Mutations in a nanobody against an OsmC-like protein

The target is an OsmC-like protein from Rikenellaceae: MIQQVTIQMTSARTYVLEGNKKCDQLNPKELMLLAGVTCAGMTAMAIMEKERVSPTRFELSISGELDTETVQSSSVFKSFRIVYNVQCECENDQMKVSRAINLAHDKHCGGVQMLRKIAPVADEIAIVNTK

The starting nanobody, numbered sequentially like the target: EVQLVESGGGLVQPGGSLTLSCAASGFTFSDYAMAWYRQAPGKKRELVAGIVFERNPYYMDSVKGRFTISRDNAKNSVYLQMNSLRAEDTAVYYCATAKLSPGRDYLFNFDLWGQGTLVTVSS

Predicted starting complex, target first:
């Protein structure tokens, strides 16, 4: 079974859940996903601020596959996938944003590192020049 | 010899639906990201939707929830399902492609375009 959470980052390094959901509308597994993905987004944006770049849109989705093959299964995550969908207005900004996301995802986001201790974390980073 | 051919445009009433298709040839389709752009009269071209694989689509905010992009690698085709059409969706719609770079990050700059298909939303 797949659980999925999608957020939009704001210019203030906060987030909005897809559909304007509130945290109390999420189940505990979705909250674990939210914690990881918000850490990734906030860390990436902190690095982008330091590099003086701002994307025009920054969406993150995280999915996790639960082990539910039998009644005795513990319903724990056996894999994660984080998808970064970003808009920029020039190639130089695309390169800076790419670097920031890679640093956050691979190294500086403790939330992602904690998820890796549970199960493998796959990623996909797509950065579109809208101009 | 790369070729992108759009079809499915036409006249539709507000609230109506259309499906745009883009047939691709002359390249290994699975190695390319696909997108739909549109250009209304007197306006700049704008990205509407993009798709890299058969998942993880991207949409501009004004069409999210109304439009759906999909691709069929077996048919070398990309589609745009447009629902709940509004007058402001009136534009020429272009299919576009960008080669996937090797590696983990996909930095898309869409340089190869079709001829376009006109969508008119009018009562």
């Amino acid at each position: 079974m797949i659980q999925q959470v999608t957020i939009q980052m704001t210019s203030a390094r906060t987030y909005v859940l897809e559909g304007n959901k509130k945290c109390d509308q999420l189940n505990p597994k979705e909250l674990m996903l939210l914690a990881g993905v918000t850490c990734a987004g906030m860390t990436a944006m902190a690095i982008m601020e330091k590099e003086r770049v701002s994307p025009t849109r920054f969406e993150l989705s995280i999915s996790g596959e639960l082990d539910t093959e039998t009644v005795q299964s513990s319903s724990v995550f056996k894999s994660f996938r984080i998808v970064y969908n970003v808009q920029c207005e020039c190639e130089n900004d695309q390169m800076k944003v790419s670097r920031a996301i890679n640093l956050a995802h691979d190294k500086h986001c403790g939330g992602v590192q904690m998820l890796r201790k549970i199960a493998p974390v796959a990623d996909e980073i797509a950065i579109v020049n809208t101009k | 010899e790369v070729q992108l051919v759009e079809s499915g445009g036409g006249l539709v009433q507000p609230g109506g639906s259309l499906t745009l298709s883009c047939a691709a040839s002359g390249f290994t389709f699975s190695d390319y990201a696909m997108a739909w752009y549109r250009q209304a009269p007197g306006k700049k071209r704008e990205l509407v939707a993009g798709i890299v694989f058969e998942r993880n689509p991207y949409y501009m905010d004004s069409v999210k929830g109304r439009f759906t992009i999909s691709r069929d690698n077996a048919k070398n085709s990309v589609y745009l399902q447009m629902n709940s059409l509004r007058a402001e969706d009136t534009a020429v719609y272009y299919c576009a492609t960008a080669k996937l770079s090797p590696g983990r990050d996909y930095l898309f700059n869409f340089d190869l375009w079709g001829q376009g298909t006109l969508v008119t939303v009018s009562s």

All structures and outcomes here come from computation, with no experimental measurement.

Q: The starting nanobody is the first reference. How does Arg104Tyr, in CDR3, compare?

A: It ranks worse. Arg104 forms salt bridges with target Asp106 and Asp123 and a hydrogen bond with target Asn102. The variant has no reliable pose, but neutral tyrosine presumably suits this acidic patch less well.

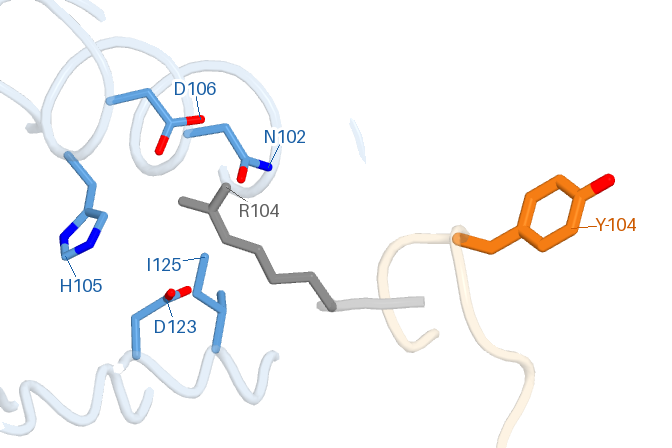
Arg104Tyr overlaid on the earlier pose, with the old side chain gray, the new one orange, and target Asn102, His105, Asp106, Asp123 and Ile125 blue. Dashes in these pictures mark polar contacts in a single prediction; a bond that most other predictions lack is treated as absent in the text.

Q: What about Arg104Ala?

A: This is also predicted to impair binding. The complex cannot be modelled with confidence. Since both a large and a small replacement fall short, arginine's charge and reach probably matter.

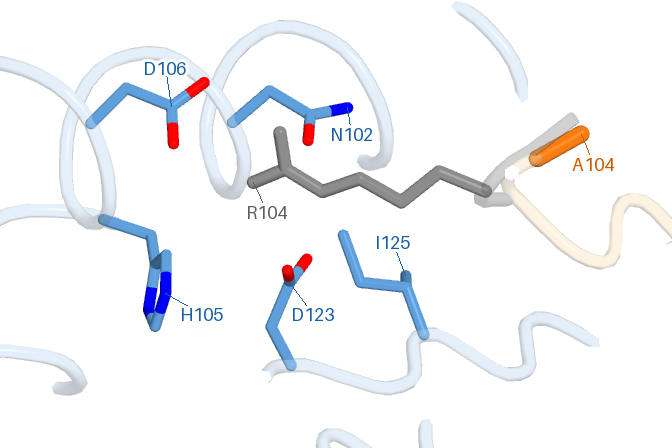
Arg104Ala beside target Asn102, Asp106 and Asp123.

Q: What happens when Asn56Leu in CDR2 accompanies Leu107Ile in CDR3?

A: The ranking is about the same, and the reference stays. Asn56 touches target Val83 and hydrogen-bonds to target Glu124, while Leu107 rests against target Gln94 and Ile127. A leucine side chain cannot keep that hydrogen bond, but the pose is uncertain and the mutations' effects cannot be separated.

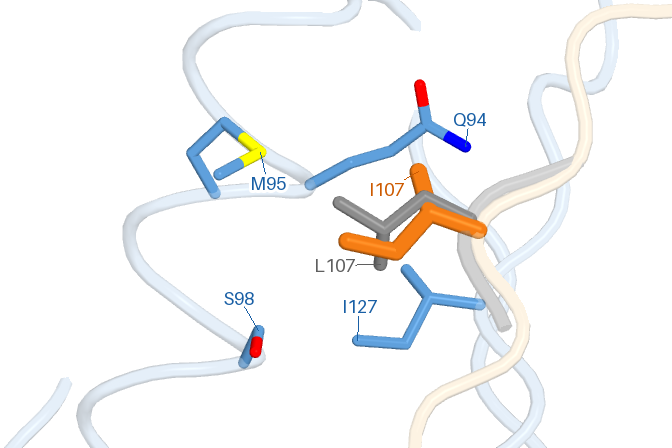
Leu107Ile with target Gln94, Met95, Ser98 and Ile127.

Q: How does Tyr58Phe in CDR2 fare?

A: It is superior by the score and becomes the reference. Tyrosine only grazes target Gln87, whereas phenylalanine packs against target Val128. Removing the hydroxyl plausibly lets the ring settle onto this nonpolar strand residue.

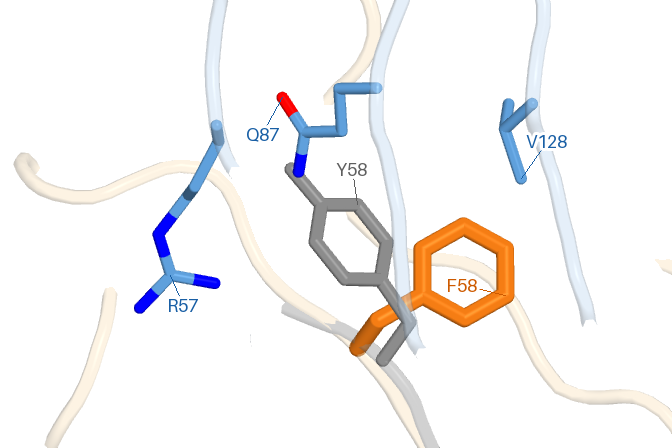
Tyr58Phe with target Arg57, Gln87 and Val128.

Q: What does Phe110Leu in CDR3 do?

A: It is predicted to destabilize the complex greatly. Phe110 also lies against target Val128. No dependable pose emerges with leucine, which is hydrophobic too but may lack the broad, flat surface needed here.

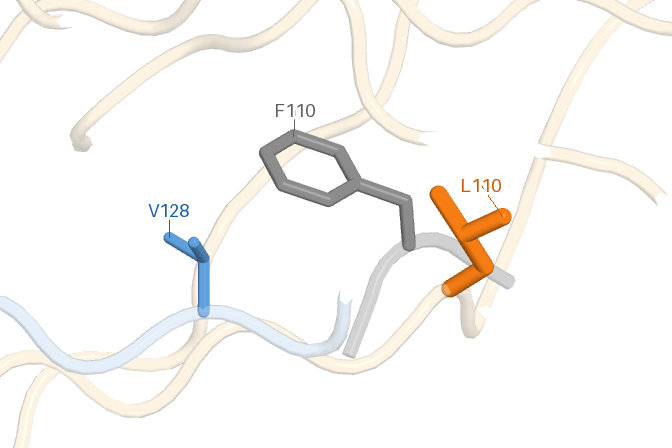
Phe110Leu beside target Val128.

Q: This round tests Tyr59Phe in CDR2. What is the result?

A: The score is essentially unchanged, so Tyr59 stays. Tyrosine merely brushes target Arg57 and Gln87. Phenylalanine hydrogen-bonds to that glutamine through its backbone, and binder Asn56 gains packing against target Val83. The hydroxyl appears to matter little.

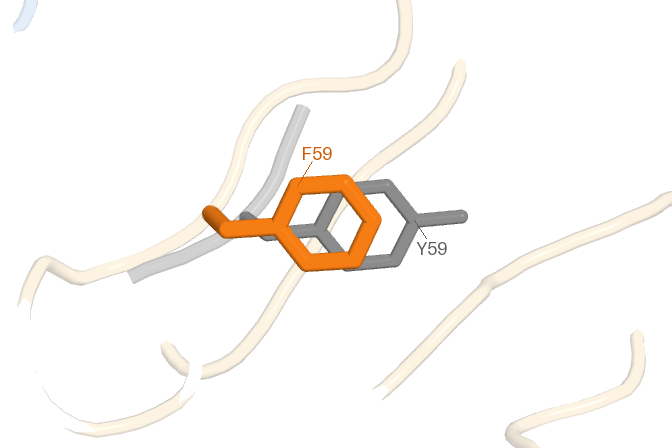
Tyr59Phe, with no target residue near enough to draw.

Q: How does Phe110Tyr compare with the reference?

A: It ranks worse. The variant cannot be placed reliably, but a polar hydroxyl may be unwelcome where Phe110 meets target Val128. The loss is smaller than with leucine, suggesting that the ring itself has value.

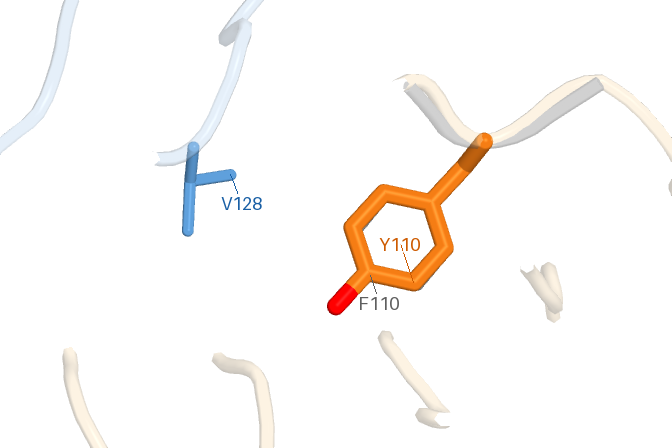
Phe110Tyr beside target Val128.

Q: What follows from Asn109Leu in CDR3?

A: The variant is far inferior by the score. Asn109 hydrogen-bonds to target Glu91, Gln94 and Asn129. Leucine is similar in size but has no polar side-chain group, a likely cause of the drop, although there is no trustworthy pose to inspect.

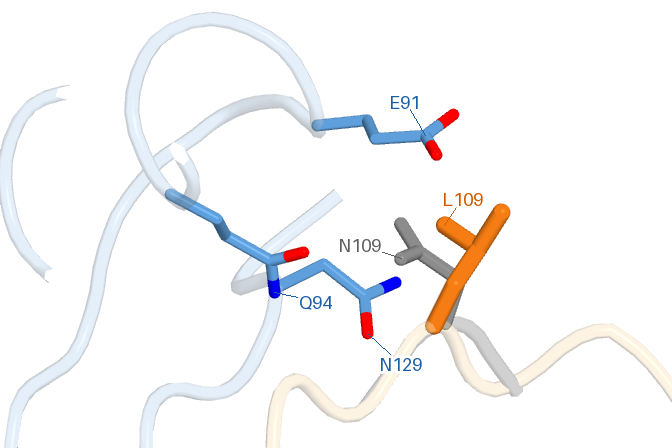
Asn109Leu among target Glu91, Gln94 and Asn129.

Q: What is the effect of Phe53Asn in CDR2?

A: It is predicted to improve binding and is carried forward. Phenylalanine scarcely reaches target Glu124, while asparagine hydrogen-bonds to it. An amide suits a carboxylate, and this apparently outweighs losses elsewhere: binder Arg55's salt bridge to the same glutamate, and the contacts of framework Tyr37 and Leu47 with target Asn129 and Thr130.

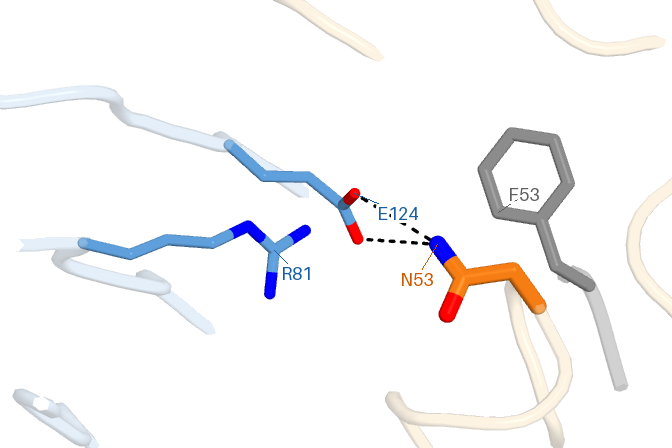
Phe53Asn with target Arg81 and Glu124.

Q: How do Asn56Trp and Arg104Met fare together?

A: They rank far worse. In the reference, Asn56 hydrogen-bonds to target Asn85 and Glu124, and Arg104 pairs with the target aspartates. Tryptophan adds bulk and methionine removes charge. Either could be responsible, and the variant's placement is unresolved.

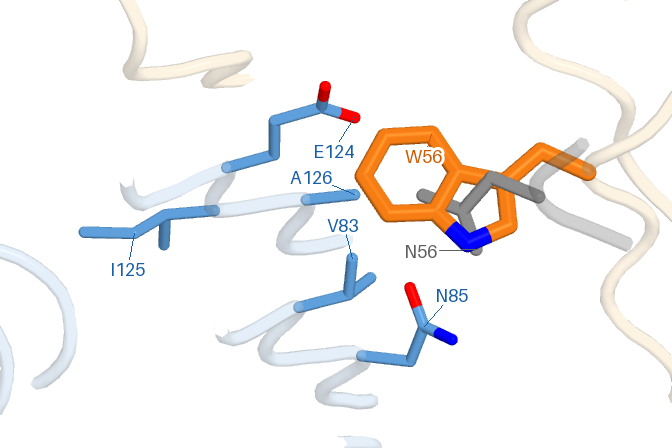
Asn56Trp near target Val83, Asn85 and Glu124.

Q: What does Phe108Trp in CDR3 bring?

A: It is predicted to impair binding severely. Phe108 packs against target Ala126 and Val128 while its backbone pairs with that of target Ile127 and Asn129. The larger ring may disturb this close pairing, though no credible pose is available to show it.

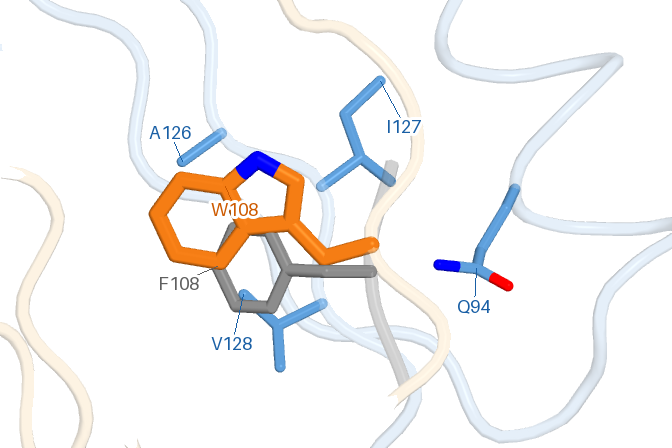
Phe108Trp with target Gln94, Ala126, Ile127 and Val128.

Q: How does Leu107Ile perform on its own?

A: It is inferior by the score. Isoleucine keeps leucine's contacts with target Gln94, Met95 and Ile127 but loses Ser98. Binder Asn109 also stops packing against target Asn129, although framework Tyr37 and Leu47 gain contacts. Branching nearer the backbone may fit the target helix less well. The earlier neutral result alongside Asn56Leu suggests that this cost depends on context.

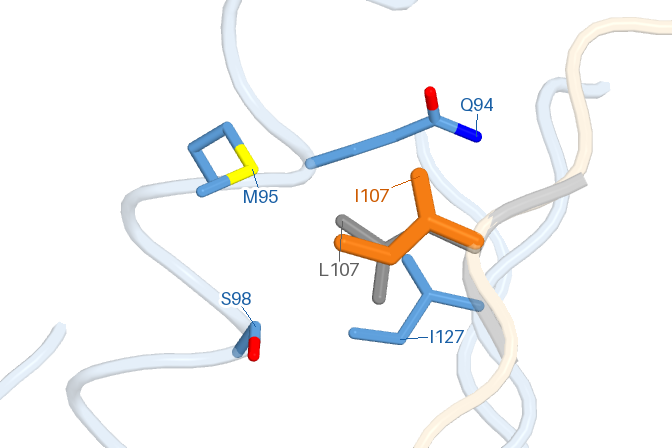
Leu107Ile beside target Gln94, Met95, Ser98 and Ile127.

Q: Where does Asp105Thr in CDR3 rank?

A: It ranks better and becomes the reference. Aspartate hydrogen-bonds to target Ser98 and Asn102 but sits near the negative charge of target Asp123. Threonine gives up those bonds while still touching target Ile125, and binder Phe108 gains packing against target Ile127. Relief of repulsion probably outweighs the lost bonds.

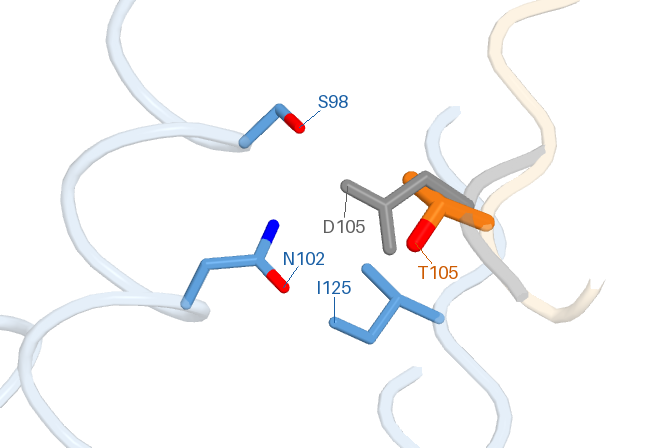
Asp105Thr with target Ser98, Asn102 and Ile125.

Q: This round combines Phe108Ser and Phe110Met. What happens?

A: The pair is predicted to destabilize the complex greatly. Both original rings contact target Val128, and Phe108 also covers target Ala126 and Ile127. Replacing them probably strips away too much nonpolar surface, but the pose is indeterminate and neither mutation can be singled out.

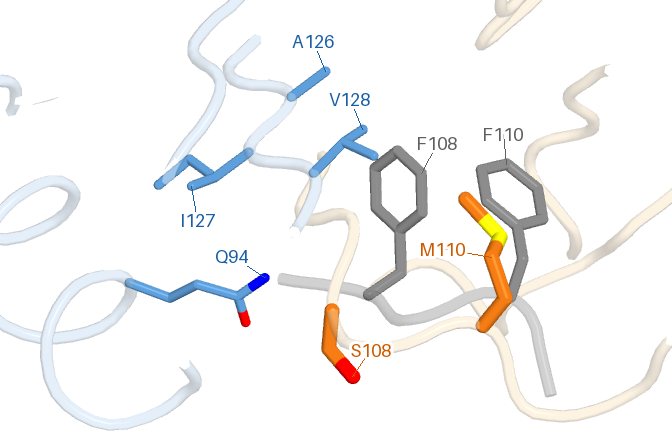
Phe108Ser and Phe110Met near target Ala126, Ile127 and Val128.

Q: What about Thr105Ile?

A: It ranks worse. Both residues lie against target Ile125, and binder Tyr59 gains a backbone hydrogen bond to target Gln87, so the contacts do not explain the loss. A wholly nonpolar side chain may be poorly suited beside target Ser98 and Asn102.

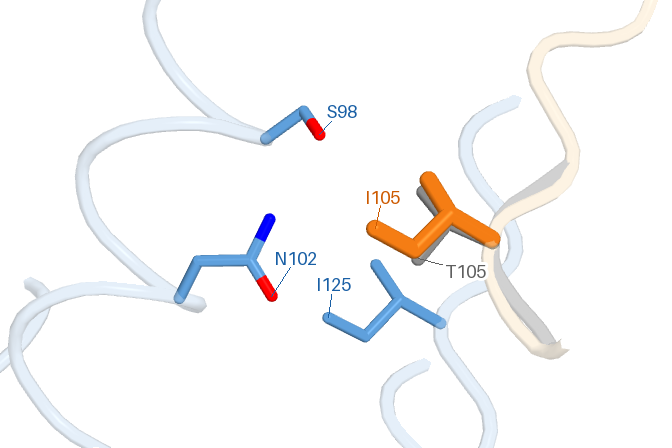
Thr105Ile with target Ser98, Asn102 and Ile125.

Q: How does Thr105Asn combined with Phe108Leu compare?

A: The pair is superior by the score, and both are kept. Asn105 retains contact with target Ile125 and restores hydrogen bonds to target Ser98 and Asn102 without aspartate's charge. Leu108 preserves the backbone bonds and packing against target Val128, but no longer packs against Ala126 or Ile127. Binder Asn109 gains hydrogen bonds to target Gln94 and Asn129. The neutral amide is a plausible contributor, but neither mutation is tested alone.

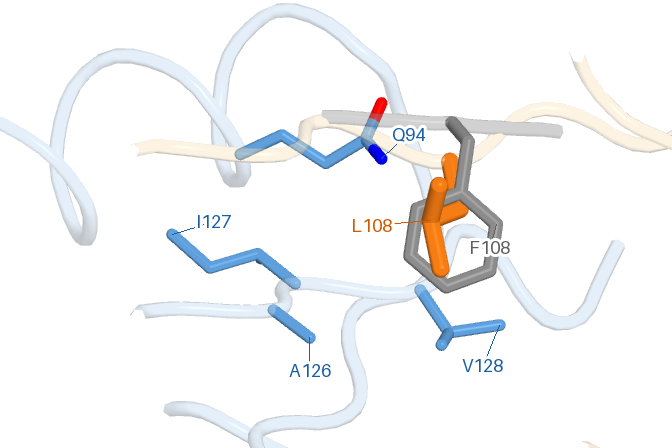
Phe108Leu with target Gln94, Ala126, Ile127 and Val128.

Q: What is the effect of Asn109Gln?

A: Predicted binding is about the same, so the reference stands. Glutamine keeps the hydrogen bonds to target Gln94 and Asn129 but loses packing against Glu91. Framework Tyr37 and Leu47 gain contacts, and binder Tyr59's backbone bond moves from target Arg57 to Gln87. Either amide seems to serve.

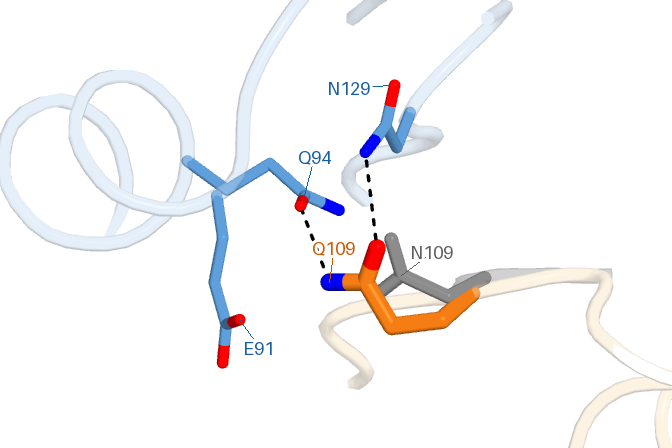
Asn109Gln among target Glu91, Gln94 and Asn129.

The best design in the series carries Phe53Asn, Tyr58Phe, Asp105Asn and Phe108Leu. It ranks far better than the start, and its interface is predicted with confidence.

Its sequence: EVQLVESGGGLVQPGGSLTLSCAASGFTFSDYAMAWYRQAPGKKRELVAGIVNERNPFYMDSVKGRFTISRDNAKNSVYLQMNSLRAEDTAVYYCATAKLSPGRNYLLNFDLWGQGTLVTVSS

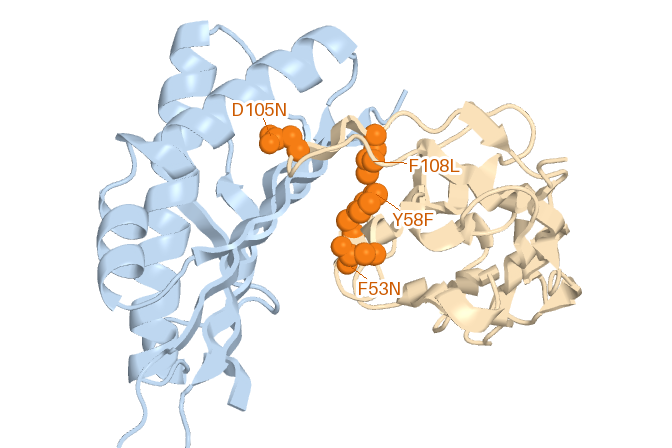
The final complex, with the target pale blue, the binder pale orange and side chains that differ from the start as orange spheres.

Against this target, the predictions favor a CDR3 whose backbone at positions 104, 106 and 108 pairs with target Ile125, Ile127 and Asn129. Along that loop they favor arginine at 104 for target Asp106 and Asp123, a small, neutral polar residue at 105, leucine at 107 against the helix, and an amide at 109. Target Val128 is best covered by binder Phe58, Phe110 and a hydrophobic residue at 108, where leucine does well alongside Asn105. In CDR2, Asn53 and Asn56 provide hydrogen bonds to target Glu124, with clearer evidence for Asn53.

The predictions disfavor removing the charge at binder position 104, placing aspartate or isoleucine at 105, enlarging 108 to tryptophan, making 109 nonpolar, losing the ring at 110, or adding a hydroxyl to the ring at 58 or 110.